# Reshaping a nanobody against a bacterial histidine kinase

A single phenylalanine sits among the methionines, isoleucines and charged residues of the site explored here, a patch of helices, strands and loops. The target is a bacterial histidine kinase, possibly just one domain of it.

Target sequence: MLCSDYQLSENDNLVSRSQAKRLTAGLDKFKKVVLDFSSINLIGQGFADEVFRVFQNDHPDIEIIPTNAGEDVMRMIMHVLNRK

Starting nanobody: EVQLVESGGGLVQAGDSLRLSCTASGRTSNIQAMAWFRQAPGKEREFVSVIFTYSGSTDYADSVRGRFSISADSAKNTVYLQMNSLKPEDTAVYYCAVGRGISRGRARRLSFYDHWGQGTQVTVSS

Predicted structure:
Amino acid sequence: MLCSDYQLSENDNLVSRSQAKRLTAGLDKFKKVVLDFSSINLIGQGFADEVFRVFQNDHPDIEIIPTNAGEDVMRMIMHVLNRK
Amino acid sequence: EVQLVESGGGLVQAGDSLRLSCTASGRTSNIQAMAWFRQAPGKEREFVSVIFTYSGSTDYADSVRGRFSISADSAKNTVYLQMNSLKPEDTAVYYCAVGRGISRGRARRLSFYDHWGQGTQVTVSS
Repeated sequence: MLCSDYQLSENDNLVSRSQAKRLTAGLDKFKKVVLDFSSINLIGQGFADEVFRVFQNDHPDIEIIPTNAGEDVMRMIMHVLNRK
Repeated sequence: EVQLVESGGGLVQAGDSLRLSCTASGRTSNIQAMAWFRQAPGKEREFVSVIFTYSGSTDYADSVRGRFSISADSAKNTVYLQMNSLKPEDTAVYYCAVGRGISRGRARRLSFYDHWGQGTQVTVSS
């Protein structure tokens, strides 16, 4: 099973769909991708939608797992998942 | 590092109700889904129900929908399964499981869950 860990930083500009697409490029070879939000307080709605809904729907064999995410980050993730 | 303790199993008659509970302890900070699976003699472990801690969203196997109800007390890291209108085919060892994933579409898979309890026996006599 291929797994990848990514520690995110504020310099990754976690706001837009284009930044999300850059992050998810090349992830199709992994079964699980763990995103470490320990240094991140907020993420954009476009970013969250692209990573946790759109990419996940397009790649049903790949799981994106947020870890160490604070309340605001998790609230945004749940917001985009609950819209549909 | 995460420990799960199930309780509430027992022997009941068809038509009875039973309530299972499962409490997670240890490193619980990234638990995002809590679920029940069951394994009947001679069968593979199968999904029963799941609840997601951040949204309260739930899902049920078709065979239990309308009869079983899952709920959670997030402050206590505890999940409950209320089982009503029990049938002999509900006889199984019931397992609590927890996972870090957030995708509802994957929550029926065994591989979605990182930690499992020891199980509690439920026996429904006709």

Structures and outcomes alike come from computation, not from measurement. Numbering runs sequentially along each chain and follows no antibody scheme. Each step makes substitutions in the nanobody's binding loops (CDR1, CDR2 and CDR3) and compares the variant with the parent sequence, the best design so far. The starting nanobody has no reliably predicted position on the target.

## Step 1: N30Q/F112H

In the N30Q/F112H variant, predicted recognition of the target is poorer than in the parent sequence. The CDR1 amide grows longer and a CDR3 ring becomes more polar. Neither design docks convincingly, so contacts cannot explain the decline.

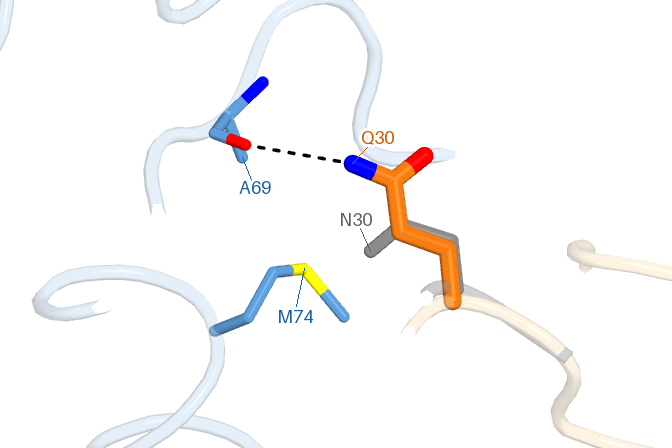
N30Q near target Ala69 and Met74, with the old binder overlaid on the new pose, the old side chain gray, the new one orange and target residues blue. The close-ups each come from a single predicted structure, whose polar contacts are dashed; a bond that most other predictions lack is treated as absent in the text.

## Step 2: S57H/I102P

Binding is evaluated for S57H/I102P, which is predicted to hurt it. Histidine adds bulk to CDR2, while proline restricts the CDR3 backbone. Without a dependable pose, the cause stays open.

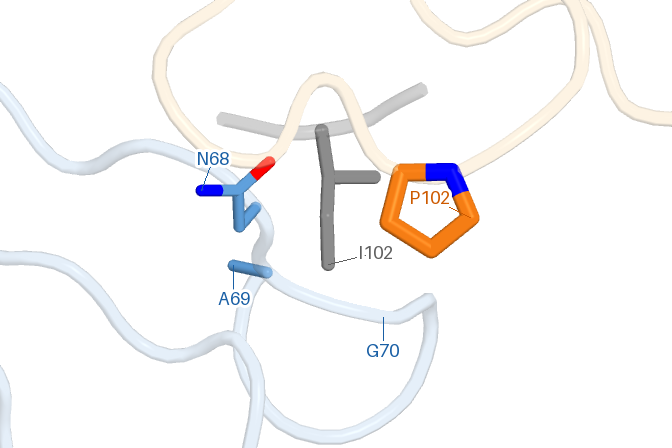
I102P near target Asn68, Ala69 and Gly70, with the old binder overlaid on the new pose.

## Step 3: R100P/F112L

The R100P/F112L variant is expected to bind less tightly than the parent sequence. CDR3 gives up a positive charge and an aromatic ring, and its placement remains too uncertain to interpret.

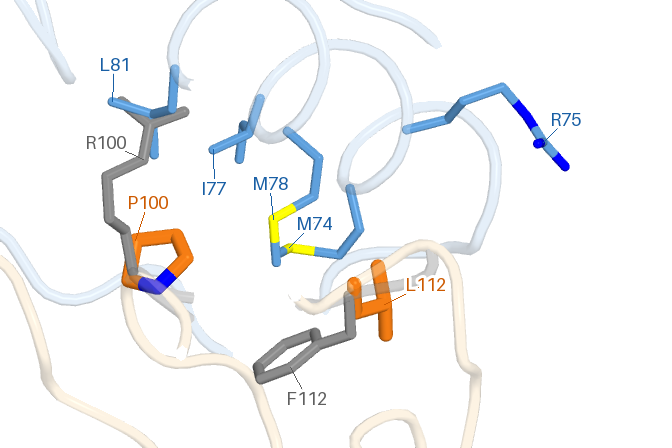
R100P/F112L near target Met74, Met78 and Leu81, with the old binder overlaid on the new pose.

## Step 4: G101V/R109Q

With G101V/R109Q, modelled recognition falls below that of the parent sequence. A branched side chain replaces a flexible glycine in CDR3, and an arginine becomes a neutral amide. There are no trustworthy contacts to account for the result.

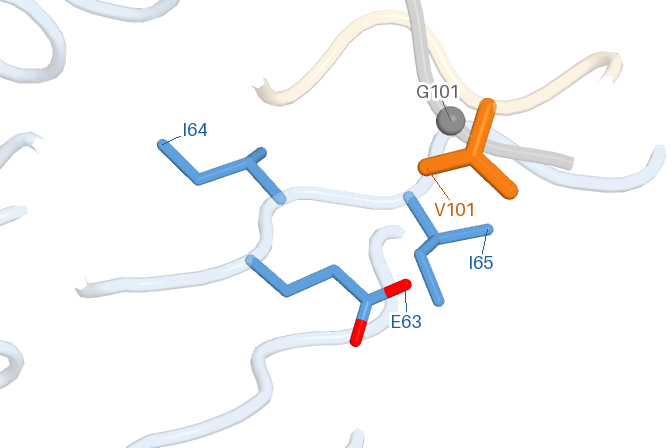
G101V beside target Glu63, Ile64 and Ile65.

## Step 5: Y54V/I102M

Evaluation of Y54V/I102M predicts that the pair hurts binding. CDR2 loses an aromatic ring and CDR3 receives a more flexible hydrophobic residue. No clear binding mode emerges, and the starting design remains the parent sequence.

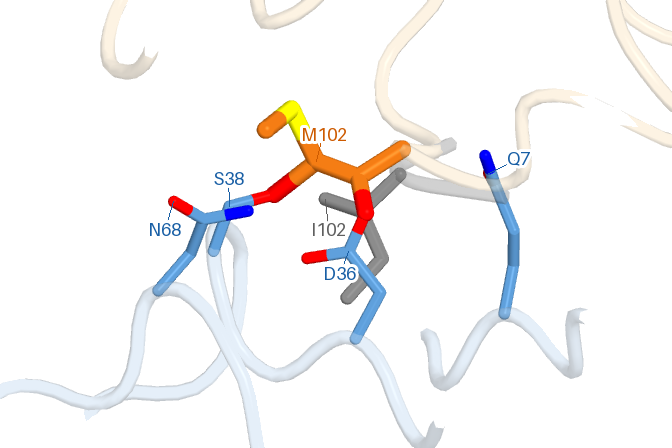
I102M near target Gln7, Asp36, Ser38 and Asn68, with the old binder overlaid on the new pose.

## Step 6: Y54F/S103N

By prediction, the Y54F/S103N variant may well bind more tightly than the parent sequence. A credible pose appears, with Phe54 of CDR2 resting against the target's helical residues Glu71, Met74, Arg75 and Met78. Asn103 of CDR3 only grazes target Glu63.

Removing the tyrosine hydroxyl plausibly suits a surface made of methionines and the carbon stems of charged residues, although the two substitutions are not tested separately. Both are carried forward.

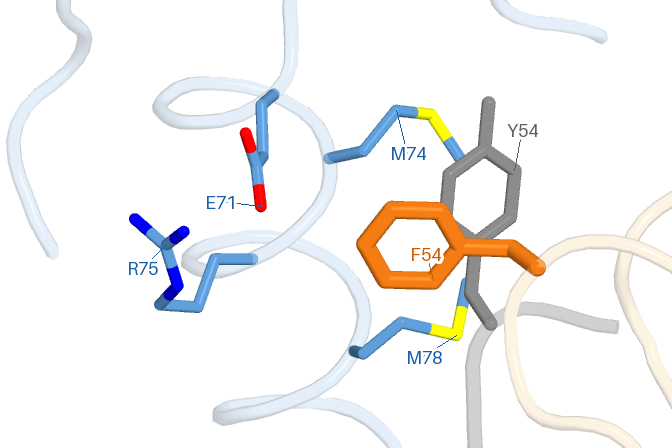
Y54F with target Glu71, Met74, Arg75 and Met78.

## Step 7: I102V/D114E

In the I102V/D114E variant, predicted recognition improves over the parent sequence. In CDR3, the smaller Val102 keeps isoleucine's contacts with target Pro66, Met78 and Leu81 but no longer reaches Phe52. The longer Glu114 preserves the salt bridge to target Lys32.

Elsewhere, binder Asn30 gains a hydrogen bond to target Asn68 and binder Arg106 settles against target Gln56, while binder Gln32 loses its bond to the target's Pro66 backbone. A small adjustment of the whole interface may explain the gain. Both substitutions are kept.

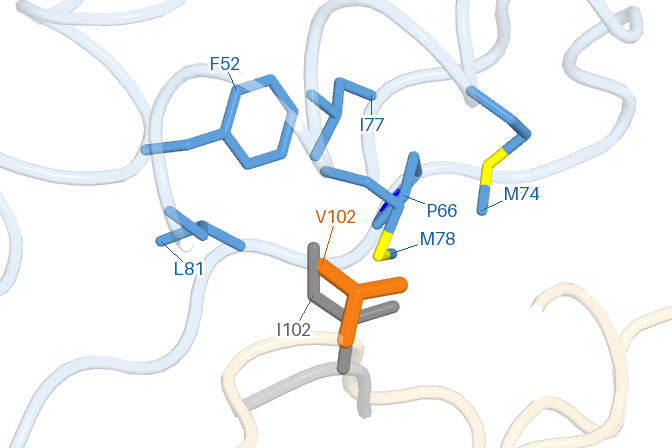
I102V among target Phe52, Pro66, Met78 and Leu81.

## Step 8: N30L/R104G

Binding is evaluated for N30L/R104G, which is predicted to hurt it severely. In the parent sequence, Asn30 lies against target Thr67 and hydrogen bonds to Asn68, while Arg104 of CDR3 bonds to target Asn82. Neither replacement can make those side-chain bonds, which may be why the variant has no reliable pose.

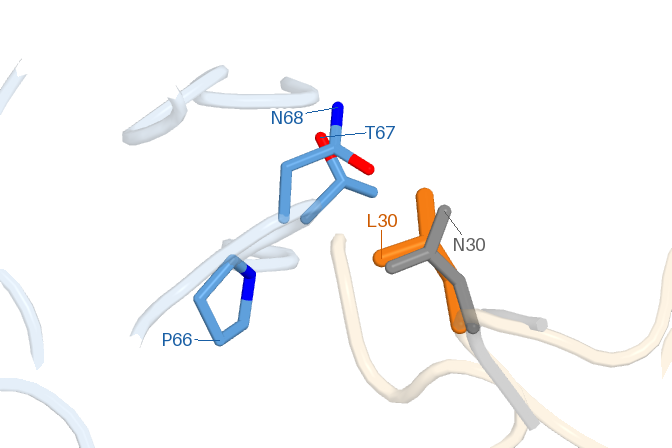
N30L near target Pro66, Thr67 and Asn68, with the variant overlaid on the earlier design's pose.

## Step 9: F54Y/F112I

The F54Y/F112I variant is expected to bind far less tightly than the parent sequence. The hydroxyl returns to a ring that lies against target Glu71, Met74 and Met78, and CDR3 loses the ring that covers target Glu63. Docking becomes uncertain again. This fits a preference for phenylalanine at position 54, but F112I may contribute too.

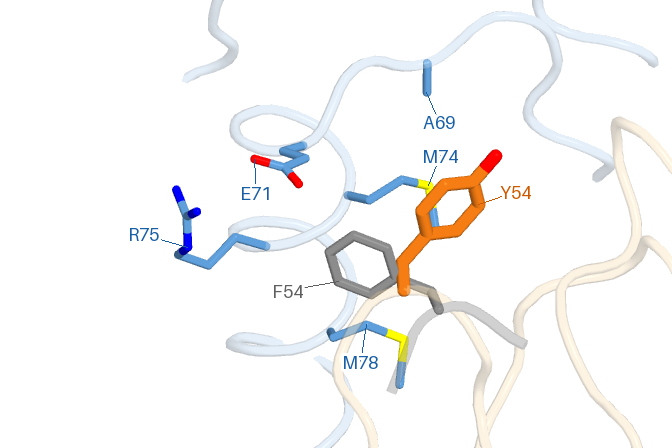
F54Y with target Glu71, Met74, Arg75 and Met78.

## Step 10: Q32H/R104P

With Q32H/R104P, modelled recognition is better than in the parent sequence. Where Gln32 of CDR1 merely brushes target Met74, the histidine ring lies against both Pro66 and Met74. In CDR3, Pro104 trades arginine's hydrogen bond to target Asn82 for contact with Leu81.

Binder Phe54 also regains target Arg75, and binder Val102 reaches target Phe52 and Ile77. Closer nonpolar packing, perhaps helped by a stiffer loop, is a reasonable explanation. The pair joins the parent sequence.

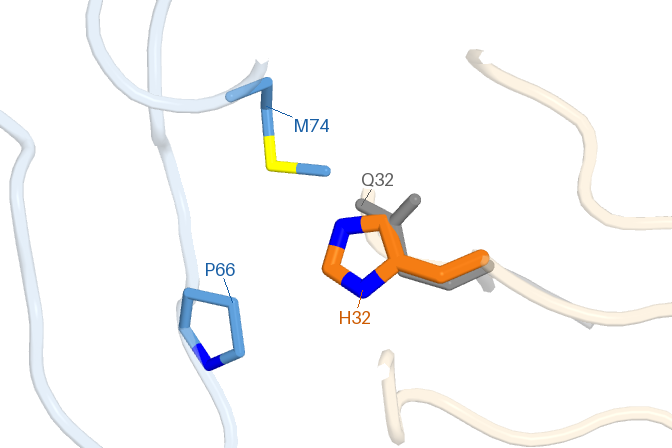
Q32H with target Pro66 and Met74.

## Step 11: S29L/S111D

Evaluation of S29L/S111D predicts that it neither helps nor hurts binding appreciably. Neither serine has a lasting target contact; Leu29 in CDR1 only skims target Asn68, and Asp111 in CDR3 finds no partner. Binder Asn30 loses its bond to the target's Asn68 side chain and binder His32 leaves target Met74, apparently at little net cost. The parent sequence is unchanged.

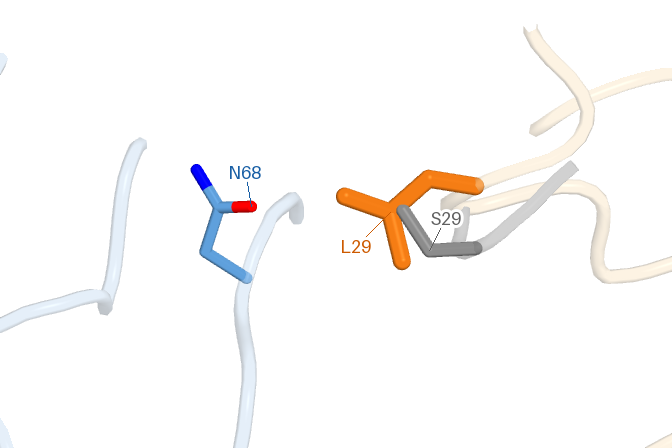
S29L beside target Asn68.

## Step 12: S55N/R106F

By prediction, the S55N/R106F variant may well bind less tightly than the parent sequence. Position 55 in CDR2 makes only glancing contacts either way. Arg106, however, hydrogen bonds to the target backbone at Gln56, His59 and Ile62 and to the Gln56 side chain, and forms a salt bridge with Glu63.

Phenylalanine covers much the same area but supplies none of these polar interactions, a likely reason for the decline. Packing also thins at binder positions 100, 102 and 104.

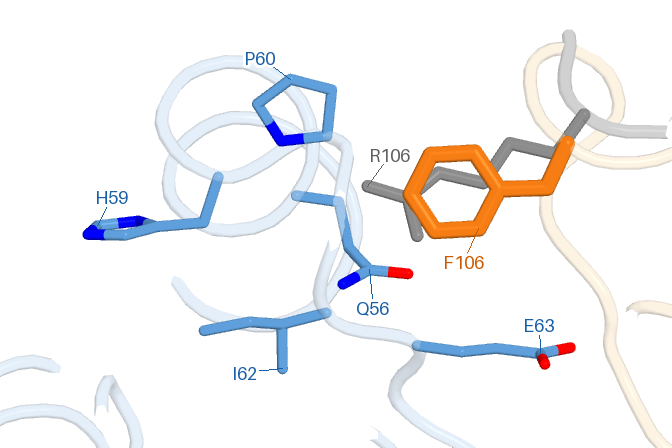
R106F with target Gln56, His59, Pro60, Ile62 and Glu63.

## Step 13: N30Y/R100E

In the N30Y/R100E variant, predicted recognition is much poorer than in the parent sequence. Tyr30 lies against target Val34 and Thr67 but forfeits asparagine's hydrogen bonds to Asn68. Glu100 retains arginine's contact with target Ile65 and adds a salt bridge to Lys32.

Binder His32 exchanges contact with target Met74 for a bond to the Pro66 backbone, and binder Val102 loses target Ile77. The new interactions seem not to repay the losses, so an added salt bridge is no guarantee of progress.

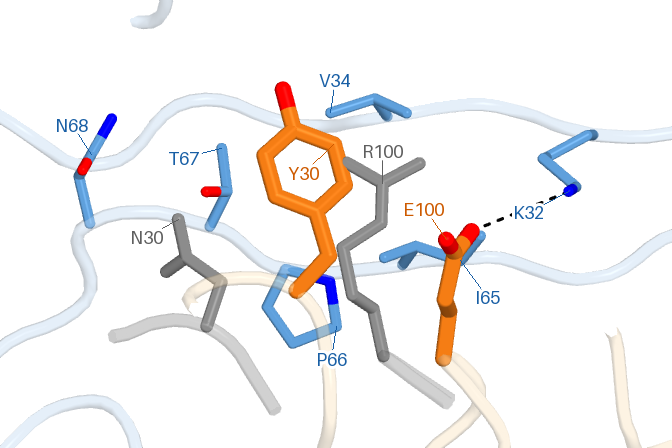
N30Y/R100E with target Lys32, Val34, Ile65, Thr67 and Asn68.

## Step 14: H32N/E114D

Binding is evaluated for H32N/E114D, which is predicted to hurt it greatly. Asn32 hardly reaches target Pro66 and Met74, where histidine sits snugly, and binder Asn30 loses a bond to target Asn68. Asp114 still pairs with target Lys32, but binder Arg100 now lies close to that lysine. Looser packing and repulsion between positive charges could both contribute.

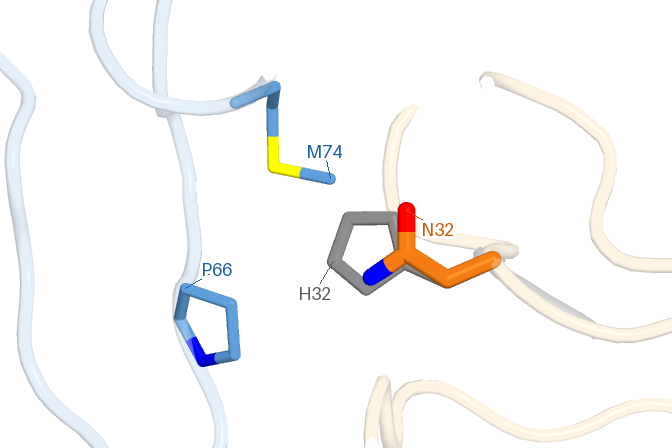
H32N with target Pro66 and Met74.

## Step 15: G101E/N103D

The G101E/N103D variant is expected to bind much more weakly than the parent sequence. In the parent's CDR3, Gly101 lightly touches target Glu63 and Ile65, and Asn103 rests on target Leu81. The variant cannot be placed with confidence. Glutamate may crowd the strand and repel its acidic residue, while aspartate would put a charge beside a hydrophobic side chain.

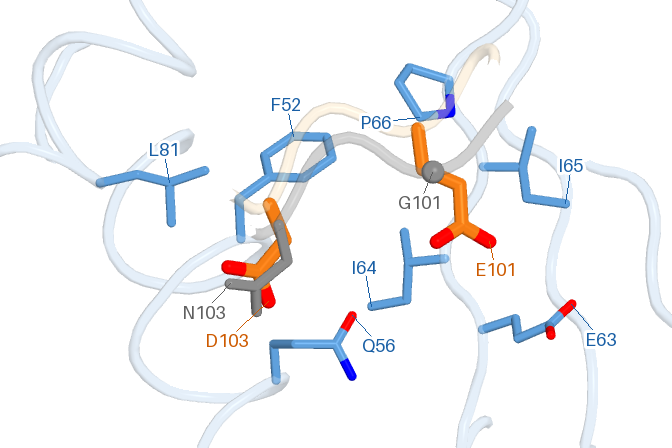
G101E/N103D with target Gln56, Glu63, Ile65 and Leu81.

## Step 16: S55E/V102W

With S55E/V102W, modelled recognition drops far below that of the parent sequence. Val102 nestles among target Phe52, Pro66, Ile77 and Leu81, a space that is probably too small for tryptophan. S55E also introduces charge where serine brushes target Met78. No dependable pose survives, and either substitution could be responsible.

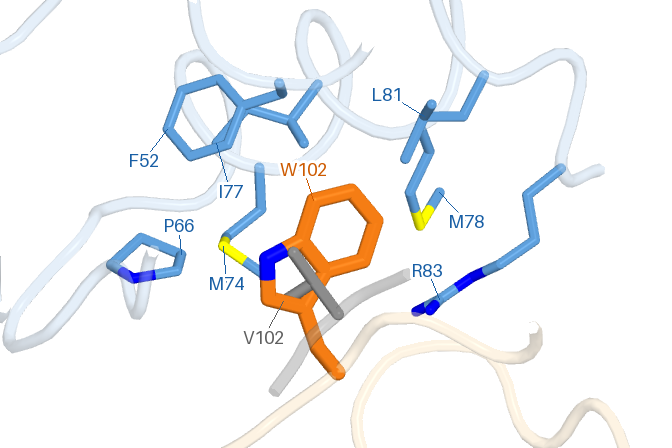
V102W among target Phe52, Pro66, Ile77 and Leu81.

## Step 17: H32M/R109V

Evaluation of H32M/R109V predicts a large loss of binding. Met32 keeps histidine's contact with target Met74 but not Pro66, and Val109 loses arginine's hydrogen bond to the target's Pro60 backbone. Binder Arg106 takes up a bond there while releasing its bonds to target Gln56, which binder Asn103 now contacts. Binder Asn30 also loses a bond to target Asn68, so the damage may be spread over both loops.

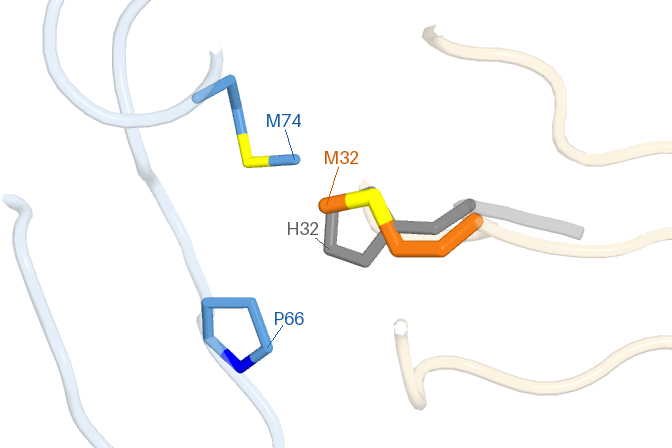
H32M with target Pro66 and Met74.

## Step 18: H32M/F112A

By prediction, the H32M/F112A variant may well bind far less tightly than the parent sequence. It removes both the histidine ring on target Pro66 and Met74 and the phenyl ring on target Glu63, and its pose is unresolved. Since Met32 still permits docking in step 17, Phe112 may help hold the binder in place.

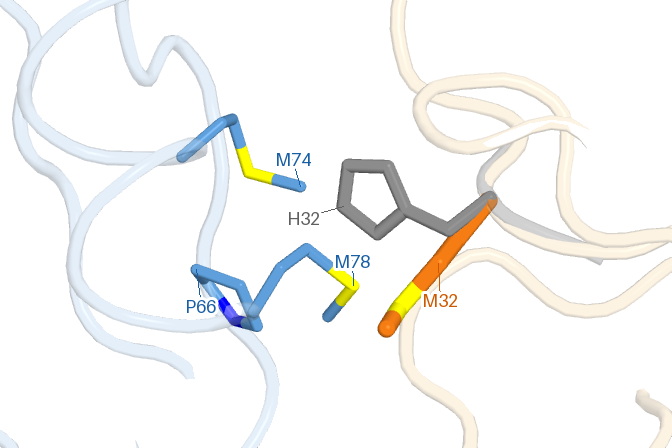
H32M near target Pro66, Met74 and Met78, with the variant overlaid on the earlier design's pose.

## Step 19: H32R/E114D

In the H32R/E114D variant, predicted recognition is far poorer than in the parent sequence. Arg32 still touches target Met74 but replaces packing against Pro66 with a bond to its backbone. Asp114 keeps the salt bridge to target Lys32, while binder Pro104 loses target Leu81. Reduced packing may matter, though the shorter acid, shared with step 14, could also be at fault.

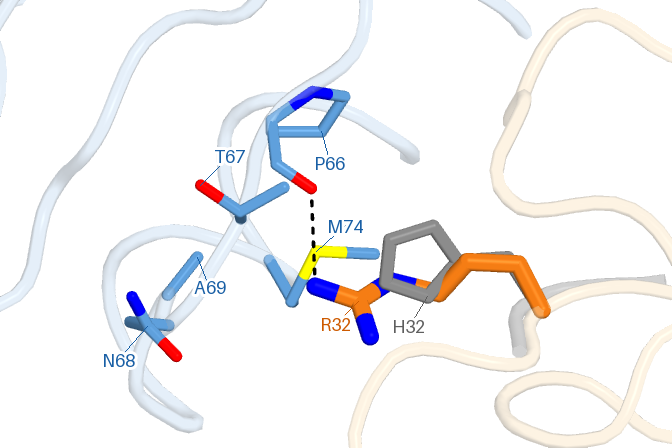
H32R with target Pro66, Thr67, Asn68 and Met74.

## The resulting design

The best design is the one from step 10, carrying Q32H/Y54F/I102V/S103N/R104P/D114E. It is predicted to bind far better than the starting nanobody, through a confidently modelled interface.

Final sequence: EVQLVESGGGLVQAGDSLRLSCTASGRTSNIHAMAWFRQAPGKEREFVSVIFTFSGSTDYADSVRGRFSISADSAKNTVYLQMNSLKPEDTAVYYCAVGRGVNPGRARRLSFYEHWGQGTQVTVSS

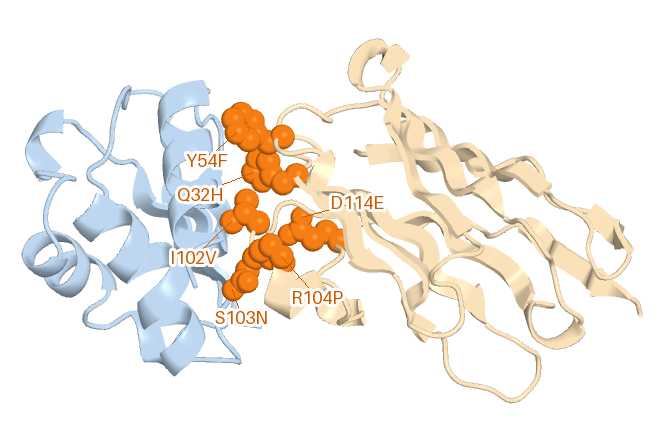
The final complex, with the target pale blue, the binder pale orange and side chains that differ from the start as orange spheres.

## What this target wants from a binder

The predictions favor compact, largely nonpolar packing at the center. Binder Phe54 lays a plain aromatic ring along the target helix bearing Met74 and Met78. The small, branched Val102 fits among target Phe52, Pro66, Ile77 and Leu81, with binder Asn103 and Pro104 also against that leucine. His32 supplies a compact ring spanning target Pro66 and Met74.

Around this center, they favor matched polar partners: binder Asn30 for target Asn68, Arg106 for the target's backbone between Gln56 and Ile62 and for Glu63, Arg109 for the target's Pro60 backbone, and Glu114 for target Lys32. Binder Arg100 and Phe112 cover the target strand at Ile65 and Glu63, respectively.

Because substitutions always come in pairs, each preference remains an inference. With that caution, the predictions argue against a very bulky residue at binder position 102, acids at 100, 101 or 103, tyrosine at 54, removing the rings at 32 or 112, and replacing the hydrogen-bonding side chains at 30, 106 or 109 with hydrophobic ones.